# Side-chain substitutions in a minibinder against a FeoA family protein

The target is a FeoA family protein from Dictyoglomus. Its binding site combines an exposed strand, a largely nonpolar patch beside the helices, and a neighbouring loop. A 94-residue minibinder meets this site with a strand and two helices.

Target sequence: MIKKLIEMNKGQKGRVVAIRGGRGKILRLAEMGITPGEEVILLQKSLGPVIIKVKDTNLALGKGLAESILVEVGENGKN

Starting binder sequence: NNPNENFRVVVDEGKSPPDSYLGIIVQIIKIVLGLSDKELEKMFKNMRKEIKKAKTRKERIKVFKKYTKKLSKKIRKMLFKVLKLMIKKIEEEQ

Folding the sequences together gives this model.
Amino acid sequence: MIKKLIEMNKGQKGRVVAIRGGRGKILRLAEMGITPGEEVILLQKSLGPVIIKVKDTNLALGKGLAESILVEVGENGKN
Amino acid sequence: NNPNENFRVVVDEGKSPPDSYLGIIVQIIKIVLGLSDKELEKMFKNMRKEIKKAKTRKERIKVFKKYTKKLSKKIRKMLFKVLKLMIKKIEEEQ
Repeated sequence: MIKKLIEMNKGQKGRVVAIRGGRGKILRLAEMGITPGEEVILLQKSLGPVIIKVKDTNLALGKGLAESILVEVGENGKN
Repeated sequence: NNPNENFRVVVDEGKSPPDSYLGIIVQIIKIVLGLSDKELEKMFKNMRKEIKKAKTRKERIKVFKKYTKKLSKKIRKMLFKVLKLMIKKIEEEQ
């Protein structure tokens, strides 16, 4: 199931599949380890900005950047 | 040291409004200190009010120190960079 990062539930694991936006946004996120294939965990999203975990790093993403990330969660979507 | 002290901040350019930077600061405080969602909402509201009431950069830094006093030096240093972006944005709007 593919969805926006911001649509993940708190604690949910997902895999980055795409970043929507201009080249600068893609490059900035890649510099921080957010590239297609990378696993992320959603930690917090209640005030607009999003906190995710990537490997051993917690990343705080501004709302615009967070809205640009598509993730895949669970291939069968329900289990 | 506190678990989960390895934080980095990625924001869109300098175009975010002040409340967006404040949201980042308080969400990180919540995670590090293990606060509830209700405590997060209250902290955001109160800190926002105090930052708006402050007239100078020095006063805003004092507010920041009040809310980050329990955090490690590493986390305070990183959040201070976010605070500076927020202050710069506030000053541009004045």

All structures here, and all verdicts on binding, are computed rather than measured. Each mutant is made from the best design so far and compared with it, and its substitutions carry forward only where stated. Residues belong to the binder unless marked as the target's.

## The paired strand and the helical face

What does F7L/I31V do, given that F7 on the strand rests against target N58 and I31 on the first helix against target I51?

Result: The pair is predicted to impair binding severely, and no reliable bound structure emerges. Both side chains shrink, so lost packing is plausible, but neither can be blamed separately.

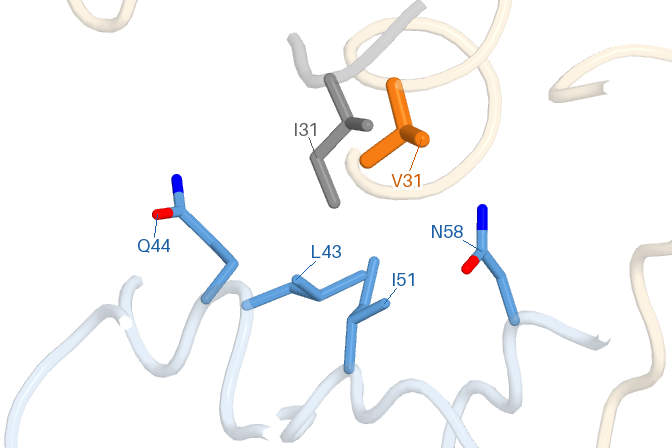
I31V beside target L43, Q44, I51 and N58, with the old side chain gray, the new one orange and target residues blue. Each close-up shows one of several predicted models, with close polar atoms joined by dashes; the description keeps to bonds found in a majority of the models.

How does I24N/D37P fare, when I24 touches target P49 and D37, on the second helix, forms a salt bridge with target K10?

Result: Predicted binding is greatly impaired, and the binder's placement is uncertain. Losing a nonpolar contact, losing the charge pair or constraining the helix with proline could each contribute.

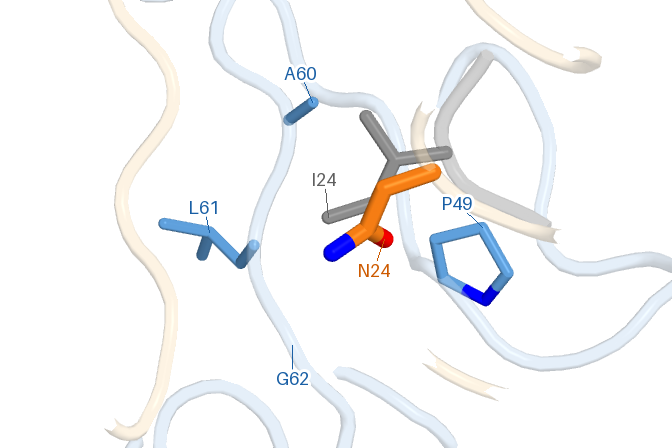
I24N with target P49, A60, L61 and G62.

What follows from V10Y, where the strand's valine lies against target R28, M32, L61 and L65?

Result: Binding is predicted to stay about the same. Tyrosine keeps the backbone hydrogen bonds to target A60 and G62 but packs only against target M32 and L61, and neighbouring V11 and D12 lose their contacts. The ring seems to be accommodated without fitting any better.

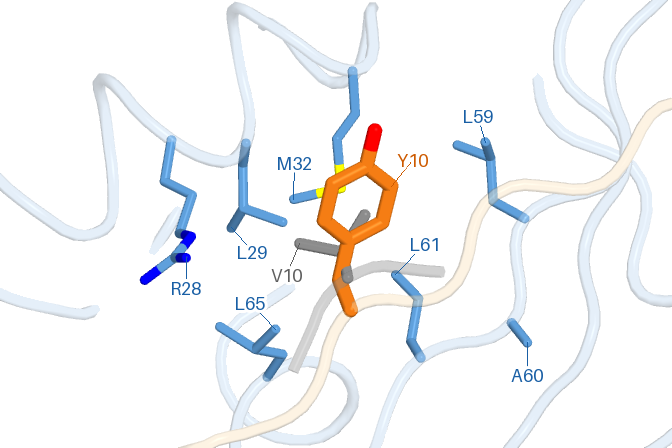
V10Y among target R28, L29, M32, L59, A60, L61 and L65.

What about V11Y/I31L, which alters a loop residue whose backbone bonds to target R28, along with the helix contact to target I51?

Result: This mutant is predicted to impair binding. Its modelled complex is too uncertain to show whether the bulkier loop residue or the differently branched helix residue is responsible.

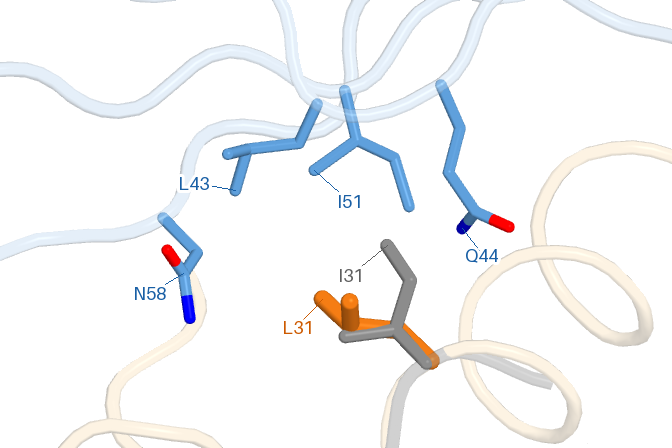
I31L near target L43, Q44, I51 and N58.

V10 sits on the nonpolar patch, while Q27 on the first helix touches target Q44, L47 and I51 and hydrogen-bonds to the backbone of target S46 and P49. What does V10S/Q27H do?

Result: A large loss of binding is predicted, with no dependable bound arrangement. Serine may cover the patch poorly, and histidine's rigid ring may not suit the loop.

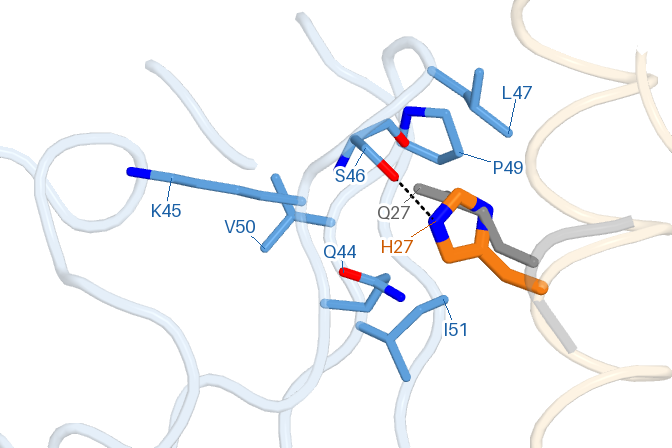
Q27H with target Q44, K45, S46, L47, P49, V50 and I51.

How does Q27I alone fare in place of that packing, hydrogen-bonding glutamine?

Result: Predicted binding is essentially preserved. Isoleucine gives up the hydrogen bonds but lies against target Q44, L47, P49 and I51, so nonpolar contact probably compensates.

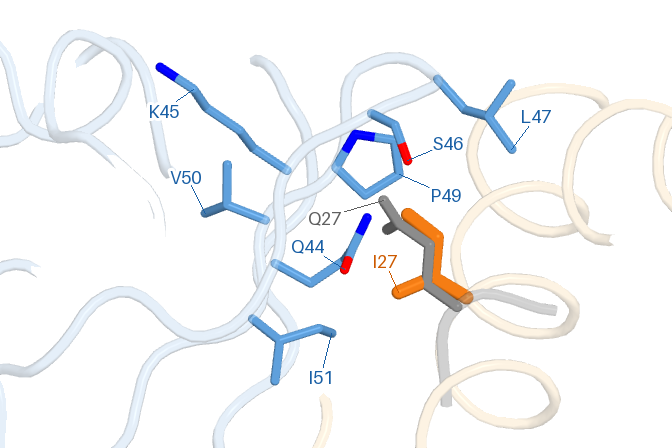
Q27I beside target Q44, L47, P49, I51 and their neighbours.

What happens with N4D/L40M, where loop residue N4 makes a backbone hydrogen bond to target N58 and L40, on the second helix, touches target L47?

Result: The pair is predicted to improve binding and carries forward. D4 keeps the backbone bond, M40 reaches target Q44 as well as L47, and V26 now meets target L47 too. Flexible methionine may follow this surface more closely, though this mutant does not separate the substitutions.

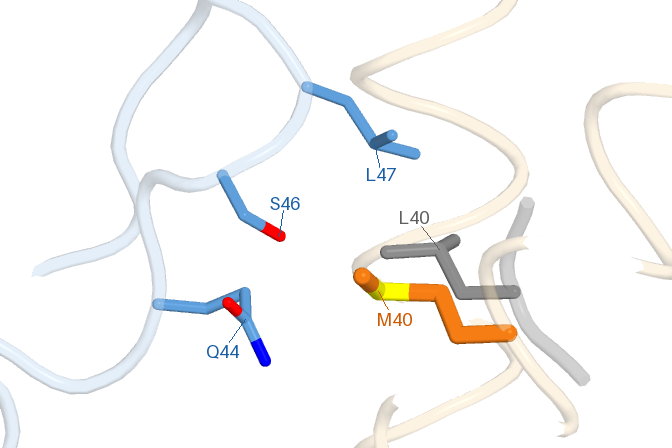
L40M with target Q44, S46 and L47.

On the first helix, I24 touches target P49, and K30 lies against target Q44 near the like charge of target K10. What comes of I24E/K30S?

Result: Binding is predicted to be impaired. E24 touches target P49 and A60, but S30 makes no lasting contact, and V10 loses its backbone bond to target G62. Any relief of charge repulsion seems outweighed, perhaps by lost packing or by placing a carboxylate on nonpolar surface.

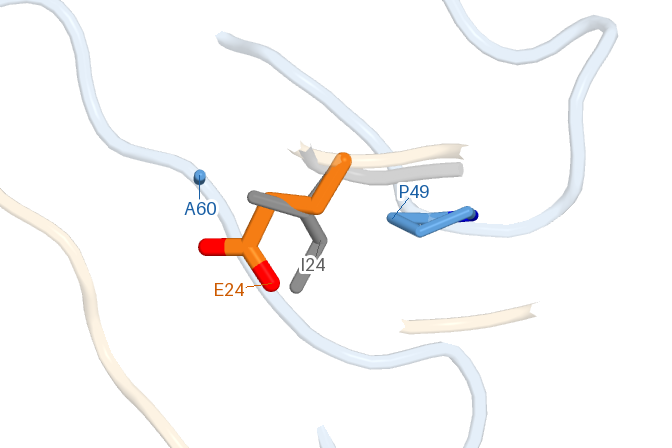
I24E beside target P49 and A60.

## Along the target's exposed strand and loop

What does V11W do by itself, at the position whose backbone bonds to target R28?

Result: Tryptophan is predicted to impair binding. The backbone bond persists and the large ring gains no partner, so the contacts do not explain the loss.

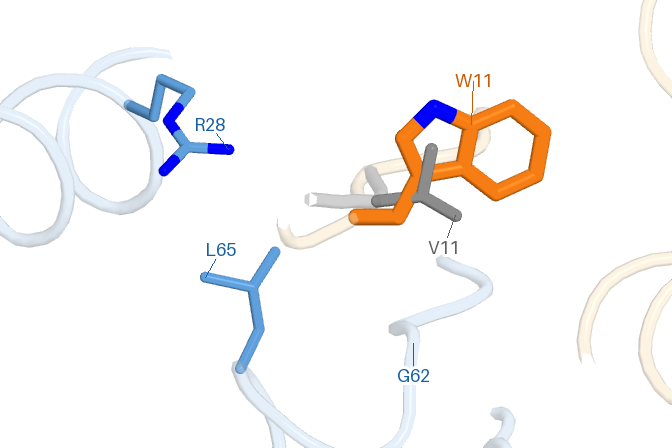
V11W near target R28, G62 and L65.

How does R8K fare, when the strand's arginine lies across target M32, T57 and L59 and pairs its backbone with target N58 and A60?

Result: Little change in binding is predicted. Lysine loses touch with target L59 but keeps the rest, suggesting that another long, positively charged side chain can do much the same job.

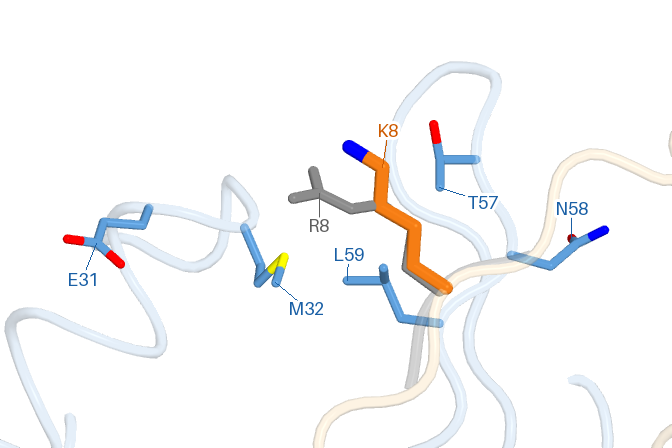
R8K with target E31, M32, T57, N58 and L59.

And what of R8K/Q27I, which changes both that arginine and the glutamine now bonded to the backbone of target S46, L47 and P49?

Result: Together they are predicted to impair binding. K8 retains the arginine's contacts, I27 trades hydrogen bonds for packing, and M40 shifts from target Q44 to target S46. Small costs may add up, although Q27I alone was assessed before N4D/L40M was present.

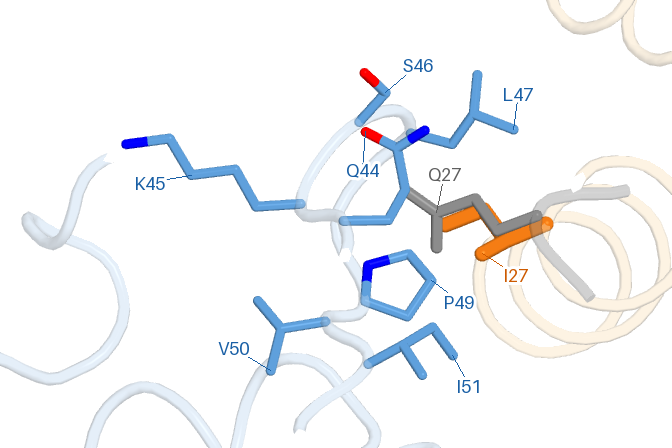
Q27I in the double mutant, near target Q44, S46, L47, P49 and I51.

What is the effect of F7D, replacing the ring that rests on target N58?

Result: Predicted binding falls sharply, and the complex cannot be modelled with confidence. Aspartate removes a broad nonpolar surface and is generally a poor strand former, either of which could unsettle the pairing.

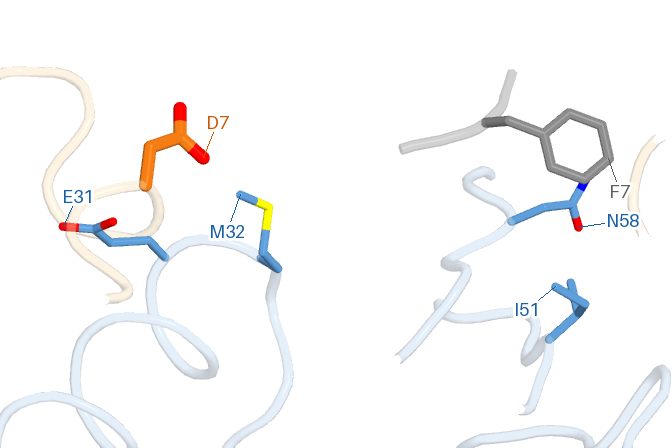
F7D laid onto the earlier design's pose, with target E31, M32, I51 and N58.

How does Q27M compare with the glutamine that bonds to the target's loop and touches target Q44, L47 and I51?

Result: Methionine is predicted to leave binding about level. It keeps those packing partners and adds target K45, P49 and V50, while the loop hydrogen bonds disappear, as does one from D37 to target Q44. Wider packing again appears to offset lost polar contacts.

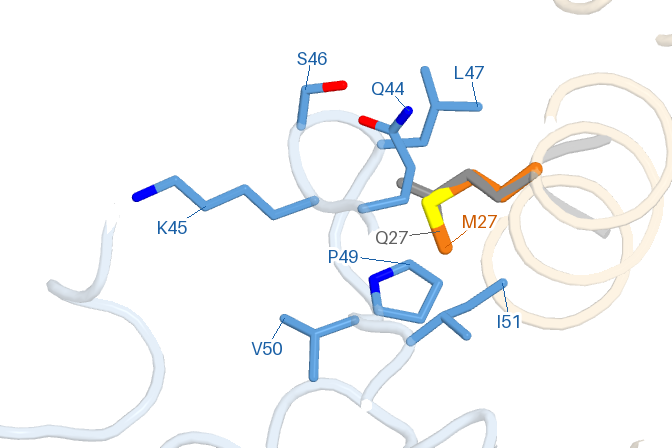
Q27M among target Q44, K45, S46, L47, P49, V50 and I51.

## The nonpolar patch and the scaffold behind the interface

What does V10L do, with valine at this stage touching target M32, L61 and L65?

Result: Leucine is predicted to improve binding, and this mutant becomes the best design so far. L10 adds target R28 and L29 while keeping the strand pairing, and K30 gains a hydrogen bond to target Q44. Leucine probably fills the patch better than either the shorter valine or the flat ring of tyrosine.

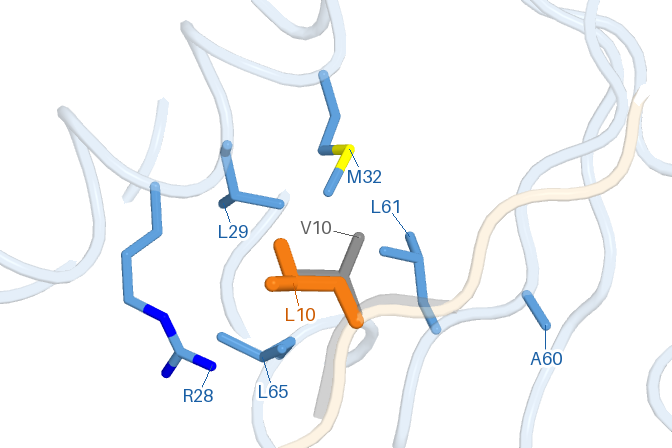
V10L among target R28, L29, M32, A60, L61 and L65.

What about M78F, on the fourth helix, where methionine has no persistent contact with the target?

Result: Predicted binding improves, and F78 is kept. It also stays clear of the target, but Q27 now touches target K45, I28 meets target I51 and I31 meets target Q44, while Q27 loses its bond to target S46. The effect is presumably indirect, perhaps through internal packing that adjusts the first helix.

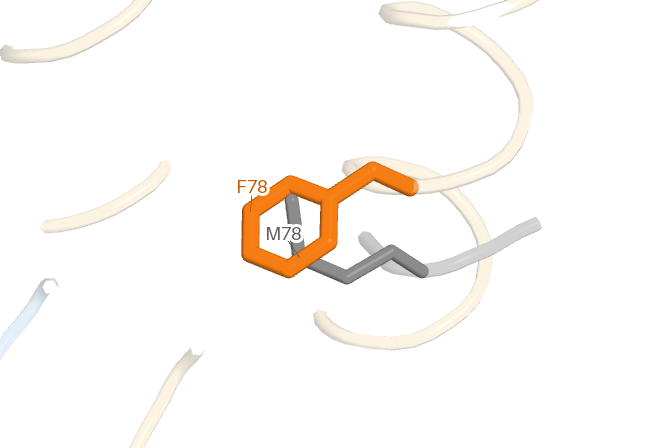
M78F, with no target residue near enough to be drawn.

## The first helix and the amino-terminal loop

I24 now rests on target P49 and A60, while Q27 touches target Q44, K45, L47 and I51 and bonds to the backbone of target P49. How does I24M/Q27T fare?

Result: This pair is predicted to impair binding greatly. M24 keeps only target P49, T27 keeps only target Q44 and I51, and the salt bridge from D12 to target R28 is among the losses elsewhere. Threonine may be too short to span the loop, but methionine could share the blame.

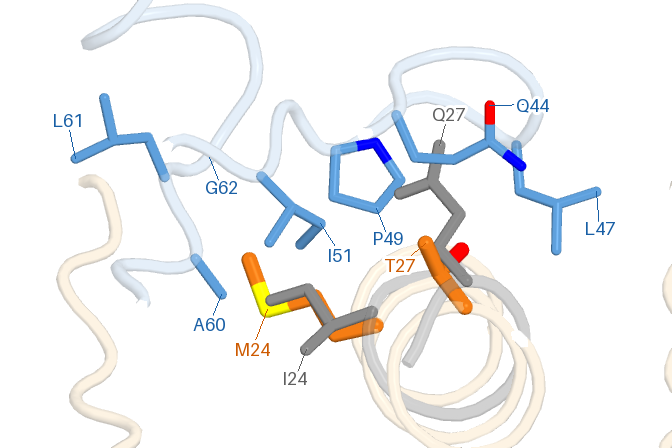
Q27T and I24M with target Q44, L47, P49, I51, A60, L61 and G62.

What happens when D4N restores the starting residue at the backbone bond to target N58?

Result: No appreciable change in binding is predicted, and D4 stays. The bond forms with either side chain, which suggests that L40M supplies most of the predicted gain from N4D/L40M.

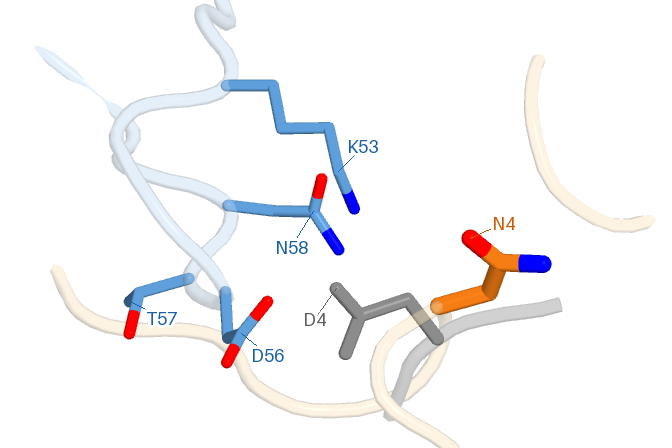
D4N near target K53, D56, T57 and N58.

What comes of I31F, where isoleucine sits against target Q44 and I51?

Result: Phenylalanine is predicted to impair binding severely. It reaches target L43 and N58 as well, but I24 loses target A60, Q27 loses target L47 and D12 loses target L65. The ring may wedge the helix out of position, gaining local contacts at the expense of the overall fit.

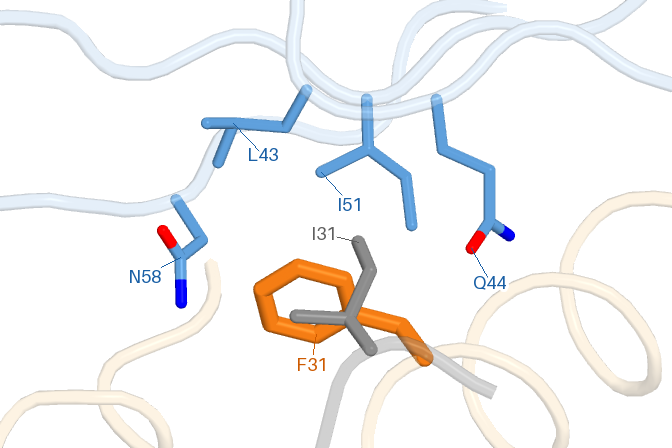
I31F beside target L43, Q44, I51 and N58.

How does G23L fare, at a first-helix glycine that only grazes target L47 and P49?

Result: Binding is predicted to hold roughly steady. L23 packs against target P49 and Q27 gains bonds to the target's loop, but N6, D12 and V26 give up contacts. Gains and losses appear to cancel.

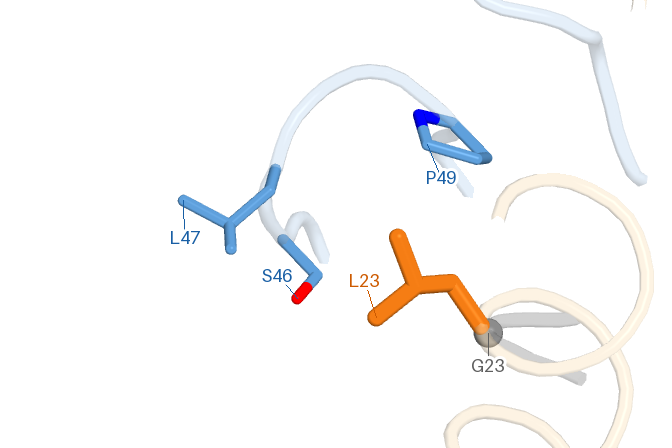
G23L with target S46, L47 and P49.

## The whole interface

The best design overall carries N4D/V10L/L40M/M78F. It is predicted to bind far better than the start, and its interface is modelled with confidence.

Final binder sequence: NNPDENFRVLVDEGKSPPDSYLGIIVQIIKIVLGLSDKEMEKMFKNMRKEIKKAKTRKERIKVFKKYTKKLSKKIRKFLFKVLKLMIKKIEEEQ

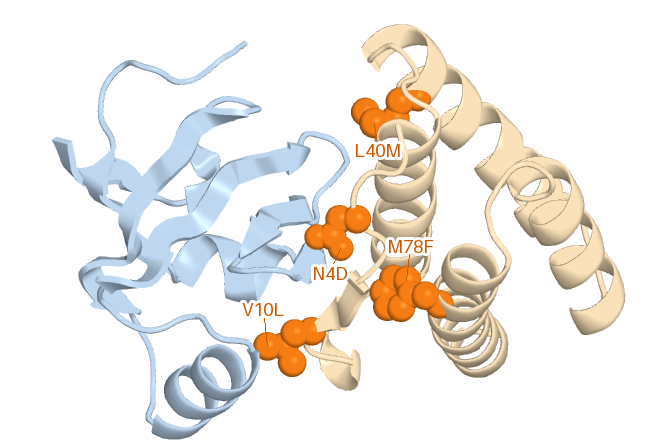
The final complex, with the target pale blue, the binder pale orange and side chains that differ from the start as orange spheres.

The predictions favor a binder strand whose backbone at positions 6, 8 and 10 pairs with target N58, A60 and G62. On that strand they favor phenylalanine at 7, arginine or lysine at 8, and leucine at 10 for the patch around target L29, M32, L61 and L65.

On the helices, they favor keeping isoleucine at 24 and 31, against target P49 and I51 respectively, and placing methionine at 40 against target Q44 and L47. Position 27 suits glutamine, with isoleucine or methionine tolerated as single substitutions. D37 retains its salt bridge to target K10, and phenylalanine at 78 appears to help from outside the interface.

The predictions disfavor aspartate at 7 and large aromatic rings at 11 or 31. Polar residues at 24, serine at 10 or 30, proline at 37, and histidine or threonine at 27 also look risky, though that evidence comes only from double mutants. Substitutions that seem neutral separately, such as R8K and Q27I, can still impair predicted binding when combined.